# Reading an antibody interface on the HigA antidote protein

The target, a HigA family addiction module antidote protein from Nostocales: MIEITRTFTPDWVSPPGDTIADLLEERDWTQAQLADRLGYTEKHISLLINGKAPINEETALKLERVLGSTAAFWLSREAQYRAHLAQREEETGLSQVQ

The starting antibody Fv: VH: QVQLQESGPGLVKPSETLSLTCTVSGGSFSTRSRSYGWIRQPPGKGLEWIGSIYVGGSTYYNPSLKSRVTISVDTSKNQFSLKMNSMTAADTAVYYCARASILGLLLPGQTVINAFVYWGQGTLVTVSS VL: QSALTQPPSVSGAPGQRVAISCTGSSANIGARYAVHWYQQLPRTAPKLLIYGSSNRPSGVPDRFSGSQSGTSASLVITGLQPEDEADYFCQSYDDSLKADVFGTGTKVTVL

Folding the sequences together gives this model.
Amino acid sequence: MIEITRTFTPDWVSPPGDTIADLLEERDWTQAQLADRLGYTEKHISLLINGKAPINEETALKLERVLGSTAAFWLSREAQYRAHLAQREEETGLSQVQ
Amino acid sequence: QVQLQESGPGLVKPSETLSLTCTVSGGSFSTRSRSYGWIRQPPGKGLEWIGSIYVGGSTYYNPSLKSRVTISVDTSKNQFSLKMNSMTAADTAVYYCARASILGLLLPGQTVINAFVYWGQGTLVTVSS
Amino acid sequence: QSALTQPPSVSGAPGQRVAISCTGSSANIGARYAVHWYQQLPRTAPKLLIYGSSNRPSGVPDRFSGSQSGTSASLVITGLQPEDEADYFCQSYDDSLKADVFGTGTKVTVL
Repeated sequence: MIEITRTFTPDWVSPPGDTIADLLEERDWTQAQLADRLGYTEKHISLLINGKAPINEETALKLERVLGSTAAFWLSREAQYRAHLAQREEETGLSQVQ
Repeated sequence: QVQLQESGPGLVKPSETLSLTCTVSGGSFSTRSRSYGWIRQPPGKGLEWIGSIYVGGSTYYNPSLKSRVTISVDTSKNQFSLKMNSMTAADTAVYYCARASILGLLLPGQTVINAFVYWGQGTLVTVSS
Repeated sequence: QSALTQPPSVSGAPGQRVAISCTGSSANIGARYAVHWYQQLPRTAPKLLIYGSSNRPSGVPDRFSGSQSGTSASLVITGLQPEDEADYFCQSYDDSLKADVFGTGTKVTVL
């Protein structure tokens, strides 16, 4: 079987919140409007956008309904970002010890 | 809101270097998820992607042009630039700068690509002796 | 020749339906890369019309729709209006060329 999946991957990883912010900009929505549609506080939306709060299954389903794409897409982006952060922390810890 | 504007000479002699600058205003310039690109269009013809740059990340070039193209960014001025060496008459075109985003709204199983959401007005560059 | 091929022109009367094909290959659309569509009105810059094969940005009327299947994509305009007279370009990514690629372009004429 030949490889059947390809991914465009930048050389750095952004939080899924950057896609959220781009969609808000394109739709001319405020974070307050998104918060209202998702049933979250504006502070929580800010934390999601900045990568400070995780996207869990409930949030991914809400994002699918309000912003589109699939819950699987949102969860996959979150997992990639969290894996990248964990790798970066391991590398930084090793650098500081040495 | 987000606005892009190309600046640079409209006339370039053959074999010389084109240098264009795009100034970005409105919205955040330095977001990690955004890329900035150059696209050209010969008069009466289609669009050709020249290259794109992620602020703080890699630069990607059309391989057919890569040997003579350099894209750079100056975050202090909210600008990104195009240099293209060894210009010929075939390089006469309208040059656009654009801001791209990875919009995550996909059909199942699709791979996302950059969407060029905001475009400059374009600047005609004529290569003539 | 071109990685994404479109008919050079299509035409329709006001109120009618026109369809624009974007024919690719296994290196681009067939590799499941998303397709975007751009509208270019005369003497203006392109404007994003459809992204992710089927999504409309805000301000784009719902008479514009897109789809993708196999190695091809399609843009459909229903209820054709005089202001829809423009050039239309598809865009994808091509693994063989290692490049973003635009379709050859289609001029829509409103009769």

Numbering runs sequentially along each chain. Binder residues are labelled heavy or light, and all others belong to the target. Structures are computed, as is every verdict on whether binding rises, falls or holds.

The site features an acidic helical stretch carrying Asp18, Asp22, Glu25 and Glu26, beside a loop running from Phe8 to Pro15. The starting design, our first lead, meets both mainly through its heavy chain.

## 1. Heavy Y54F

Q: Heavy Tyr54, in CDR-H2, packs against Phe8, Pro10 and Trp12. Would Y54F tighten or loosen the predicted grip?

A: Neither, likely, so the lead stands. The new ring rests on Phe8 and Thr9 instead, suggesting that the hydroxyl is dispensable.

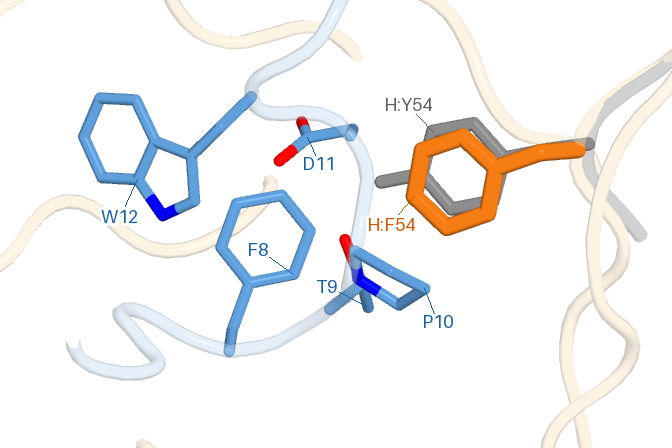
Heavy Y54F near Phe8, Pro10 and Trp12, with the old side chain gray, the new one orange and target residues blue. Only one of the repeated predictions is pictured each time, with dashes for its possible hydrogen bonds; the text goes by what most predictions agree on, which may be fewer bonds.

## 2. Heavy R34W

Q: Heavy Arg34, in CDR-H1, forms salt bridges with Asp22 and Glu25. Quick sanity check on R34W: gain, loss or wash?

A: A predicted loss, and the variant has no reliable pose. Tryptophan cannot supply the positive charge that this acidic pair probably needs.

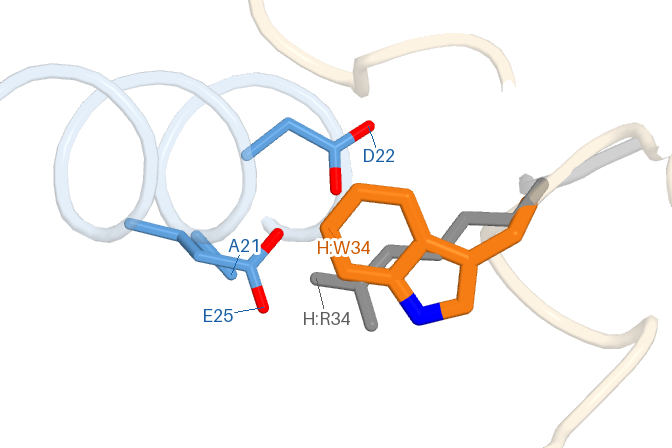
Heavy R34W, overlaid on the earlier pose, near Asp22 and Glu25.

## 3. Heavy S101P

Q: Heavy Ser101, in CDR-H3, packs against Asp22 and hydrogen-bonds to it. True or false: S101P weakens predicted binding.

A: True, and its placement becomes uncertain. Proline removes the hydroxyl and restricts the backbone, either of which could be the cost.

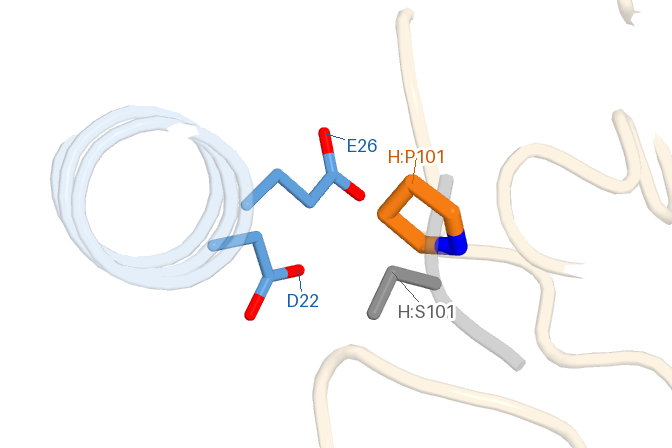
Heavy S101P near Asp22 and Glu26.

## 4. Heavy L103F

Q: Heavy Leu103, in CDR-H3, leans on Leu23. Should I expect L103F to boost binding?

A: No, expect little change. Phenylalanine reaches both Asp22 and Leu23, but heavy Arg32 and heavy Tyr54 leave Trp12, and heavy Ser58 loses a hydrogen bond to Asp11. The gains and losses may cancel, and the lead keeps its leucine.

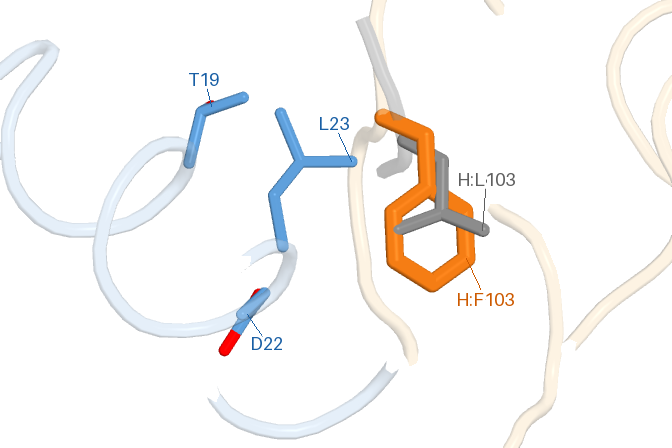
Heavy L103F near Thr19, Asp22 and Leu23.

## 5. Heavy G57V and T111E

Q: Heavy Gly57, in CDR-H2, grazes Asp11 and Trp12, while heavy Thr111, in CDR-H3, has no stable contact. With G57V and T111E, is the variant a stronger or weaker binder than the current lead?

A: A weaker one, by prediction, with no dependable pose. Valine might strain the loop, or glutamate might suit this acidic target poorly, but the pair cannot be separated.

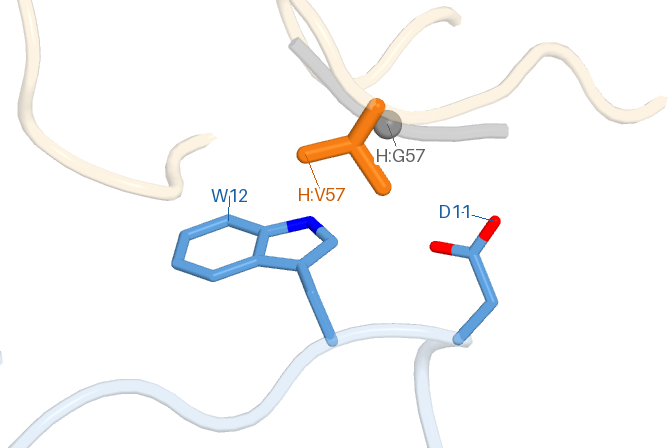
Heavy G57V, overlaid on the earlier pose, near Asp11 and Trp12.

## 6. Heavy G56S and light A34Y

Q: Neither heavy Gly56, in CDR-H2, nor light Ala34, in CDR-L1, holds the target steadily. Rate G56S with A34Y: helps, hurts or neutral?

A: Neutral in the model, so neither is kept. Both new residues remain unengaged. The pose shifts and trades contacts, apparently evenly: heavy Ser33 gains a hydrogen bond to Asp18, for example, while heavy Ser101 loses its bond to Asp22.

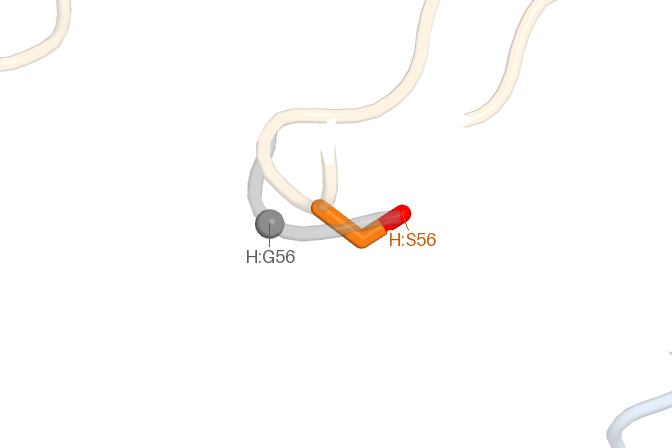
Heavy G56S, with the old binder overlaid on the new pose and no target residue close enough to draw.

## 7. Heavy L106N

Q: Heavy Leu106, in CDR-H3, only brushes Ser69. Would L106N tighten or loosen the predicted grip?

A: Tighten it, by a lot, and this becomes the current lead. Asparagine hydrogen-bonds to the backbone of Ser69. The pose shifts, bringing heavy Tyr60 onto Phe8 while heavy Ser58 loses a bond to Asp11. The amide probably anchors CDR-H3 to a backbone group that leucine's hydrocarbon side chain cannot satisfy.

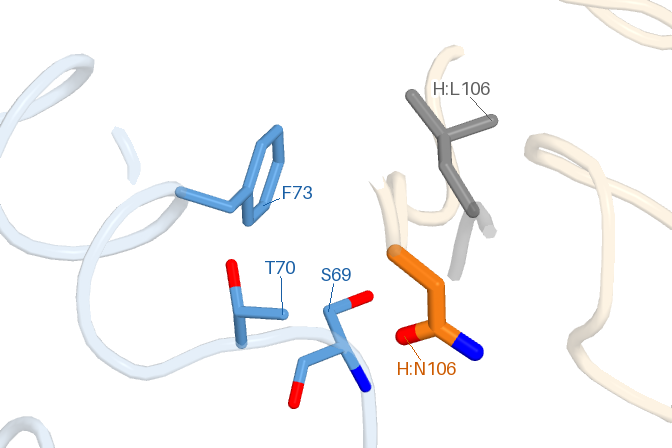
Heavy L106N near Ser69, Thr70 and Phe73.

## 8. Heavy L103M and light Y51I

Q: Heavy Leu103 now packs against Asp22 and Leu23, and light Tyr51, a framework residue, skims Leu23 and Leu67. Are L103M and Y51I together a gain, loss or wash?

A: A large predicted loss, with no trustworthy pose. Both substitutions alter side chains near Leu23 and may spoil the fit there, though neither can be blamed alone.

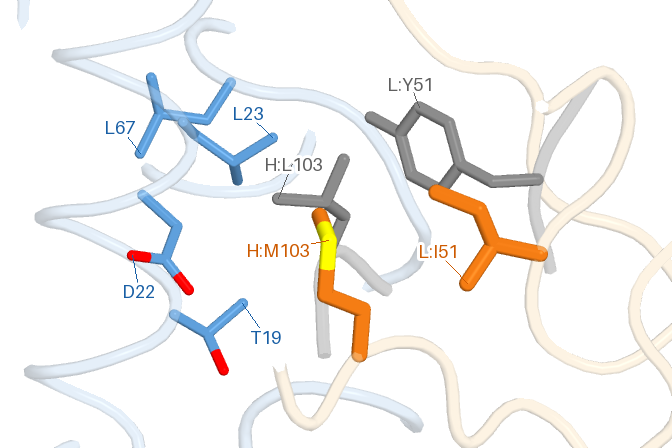
Heavy L103M and light Y51I near Asp22, Leu23 and Leu67.

## 9. Heavy T31S and G56S

Q: Heavy Thr31, in CDR-H1, just reaches Asp18, and heavy Gly56 has no lasting contact. True or false: T31S with G56S makes a weaker binder.

A: False, it is predicted to be stronger, and both substitutions join the lead. Heavy Ser31 still grazes Asp18, and heavy Ser56 now brushes Asp11. Heavy Ser58 regains its hydrogen bond to Asp11, while packing on Pro15 and Phe8 is lost elsewhere. The restored bond may help, but neither substitution earns the credit alone.

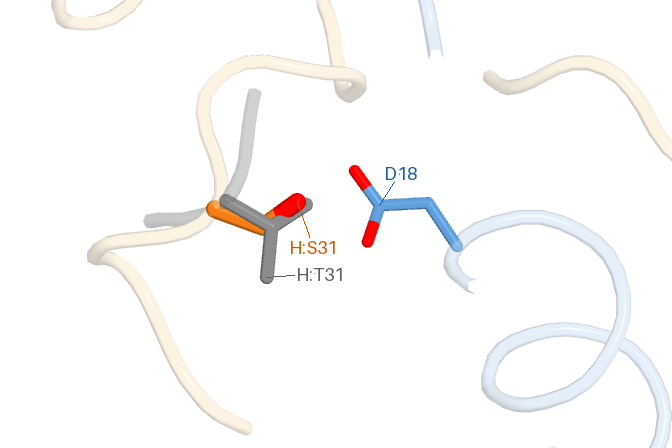
Heavy T31S near Asp18.

## 10. Heavy G109K

Q: Heavy Gly109, in CDR-H3, makes faint contact with Ile4. Should I expect G109K to boost binding?

A: No, expect a steep decline. Lysine finds no steady partner, and the pose moves. Heavy Leu105 loses its backbone bond to Thr70, and heavy Ser33 swaps Asp18 for Asp22. The loop may depend on glycine's small size or flexibility.

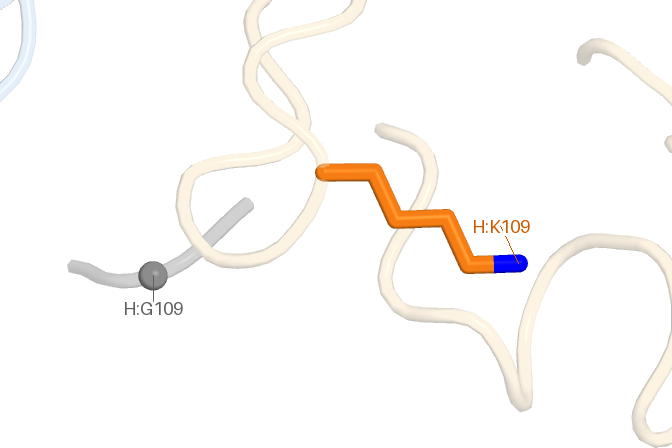
Heavy G109K, with the old binder overlaid on the new pose and no target residue within drawing range.

## 11. Light Y51L

Q: Light Tyr51 sits at the edge of Leu23, Arg27 and Leu67. Is the Y51L variant a stronger or weaker binder than the current lead?

A: A far weaker one, as modelled. Leucine makes no stable contact, and the binder repositions, gaining some contacts but losing hydrogen bonds to Asp18 and Asp11. Together with the isoleucine in variant 8, this suggests that tyrosine supports the pose in a way smaller aliphatic residues cannot.

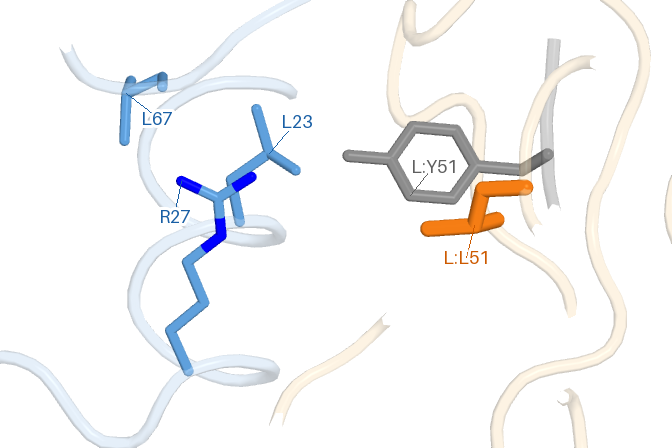
Light Y51L near Leu23, Arg27 and Leu67.

## 12. Heavy S33N and G109S

Q: Heavy Ser33, in CDR-H1, hydrogen-bonds to Ser14 and Asp18, while heavy Gly109 grazes Ile4. Rate S33N with G109S: helps, hurts or neutral?

A: It hurts predicted binding badly. Heavy Asn33 bonds to Ser14, Thr19 and Asp22, and heavy Ser109 brushes Phe73. In the shifted pose, however, heavy Ser101 loses its bond to Asp22, and heavy Ile102 lets go of Thr19 and Phe73. Losing the glycine could again be responsible, but so could the asparagine.

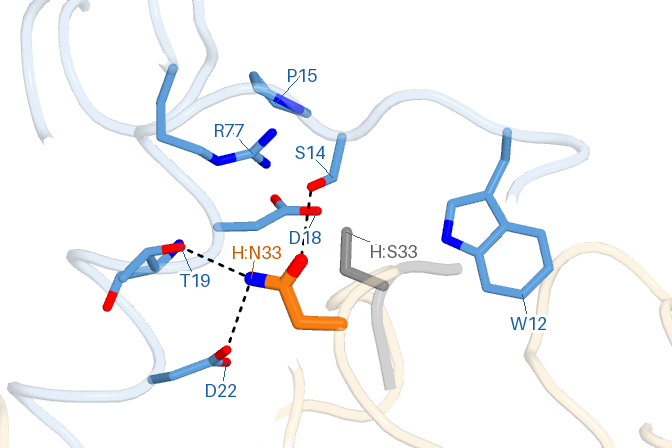
Heavy S33N near Ser14, Asp18, Thr19 and Asp22.

## 13. Light S58H

Q: Light Ser58, in CDR-L2, hydrogen-bonds to Glu26 through both backbone and side chain, and packs against Arg27. Would S58H tighten or loosen the predicted grip?

A: Loosen it. Histidine keeps the backbone's bond and the Arg27 packing but loses the side chain's bonds to Glu26. Added packing elsewhere, on Trp12 and Phe8, apparently cannot replace a well-placed hydroxyl.

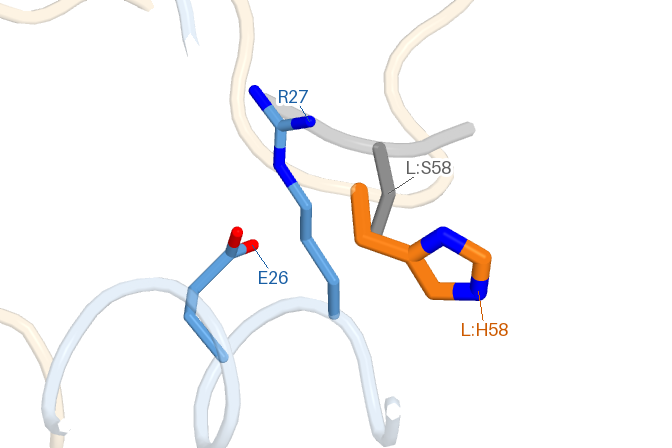
Light S58H near Glu26 and Arg27.

## 14. Heavy S31T and N106L

Q: Heavy Ser31 lightly touches Asp18, and heavy Asn106 packs against Ser69 and bonds to its backbone. Is reverting both, with S31T and N106L, a gain, loss or wash?

A: A large predicted loss. Threonine packs on Asp18 and leucine on Ser69, but both heavy Asn106's bond and light Asn55's bond to the Ser69 backbone disappear. Given variant 7, the missing asparagine is the likelier cause.

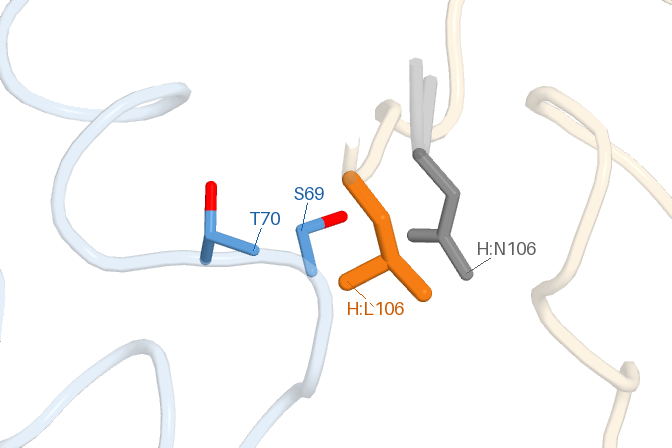
Heavy N106L near Ser69 and Thr70.

## 15. Heavy G104W

Q: Heavy Gly104, in CDR-H3, skims Ser69 and Phe73. True or false: G104W weakens predicted binding.

A: True, and sharply. Tryptophan packs on Phe73, but the pose shifts and hydrogen bonds to Asp11, Asp18 and Thr19 are lost. Its bulk probably displaces the binder.

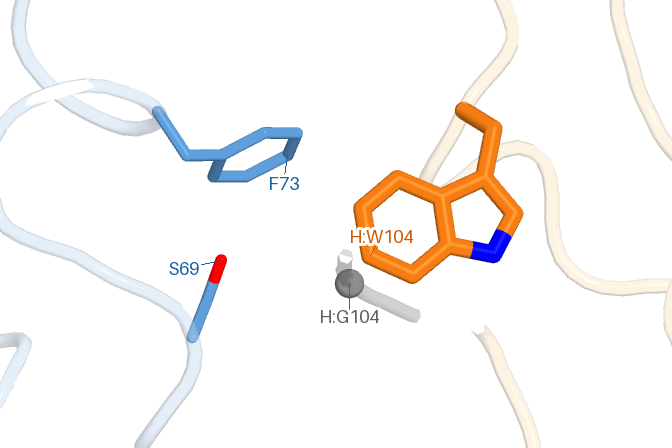
Heavy G104W near Ser69 and Phe73, with the old binder overlaid on the new pose.

## What this target wants

The best design is variant 9, carrying heavy T31S, G56S and L106N. It is predicted to bind far better than the start, with a confidently modelled interface.

Its sequence: VH: QVQLQESGPGLVKPSETLSLTCTVSGGSFSSRSRSYGWIRQPPGKGLEWIGSIYVSGSTYYNPSLKSRVTISVDTSKNQFSLKMNSMTAADTAVYYCARASILGLNLPGQTVINAFVYWGQGTLVTVSS VL: QSALTQPPSVSGAPGQRVAISCTGSSANIGARYAVHWYQQLPRTAPKLLIYGSSNRPSGVPDRFSGSQSGTSASLVITGLQPEDEADYFCQSYDDSLKADVFGTGTKVTVL

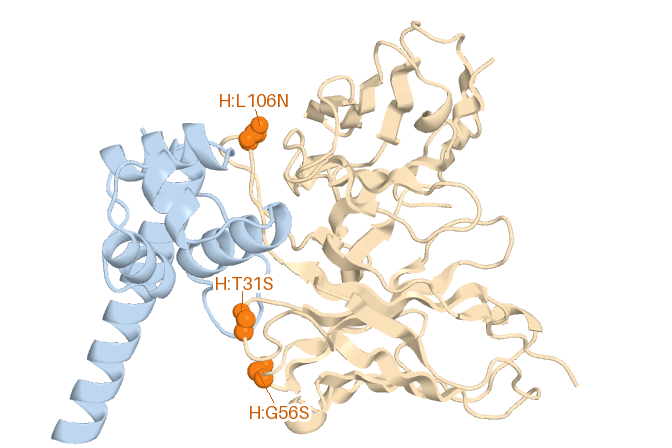
The final complex, with the target pale blue, the binder pale orange and side chains that differ from the start as orange spheres.

Along the acidic helix, the predictions favor positive charges and small hydroxyls. Heavy Arg34 pairs with Asp22 and Glu25, and heavy Arg99 with Glu25. Heavy Ser33, heavy Ser101 and light Ser58 hydrogen-bond to Asp18, Asp22 and Glu26, respectively.

At Ser69, they favor an amide that can reach the backbone, with heavy Asn106 the clearest single gain. Hydrophobic side chains serve elsewhere: heavy Ile102, heavy Leu105 and heavy Val112 pack on Phe73, the last also pairing backbones with Arg6 and Phe8. Heavy position 103 tolerates leucine or phenylalanine against Leu23, and heavy position 54 takes tyrosine or phenylalanine.

The predictions disfavor tryptophan at heavy 34, proline at heavy 101 and histidine at light 58. They also argue against replacing heavy Gly104, heavy Gly109 or light Tyr51, residues that make little direct contact yet appear to hold the pose together.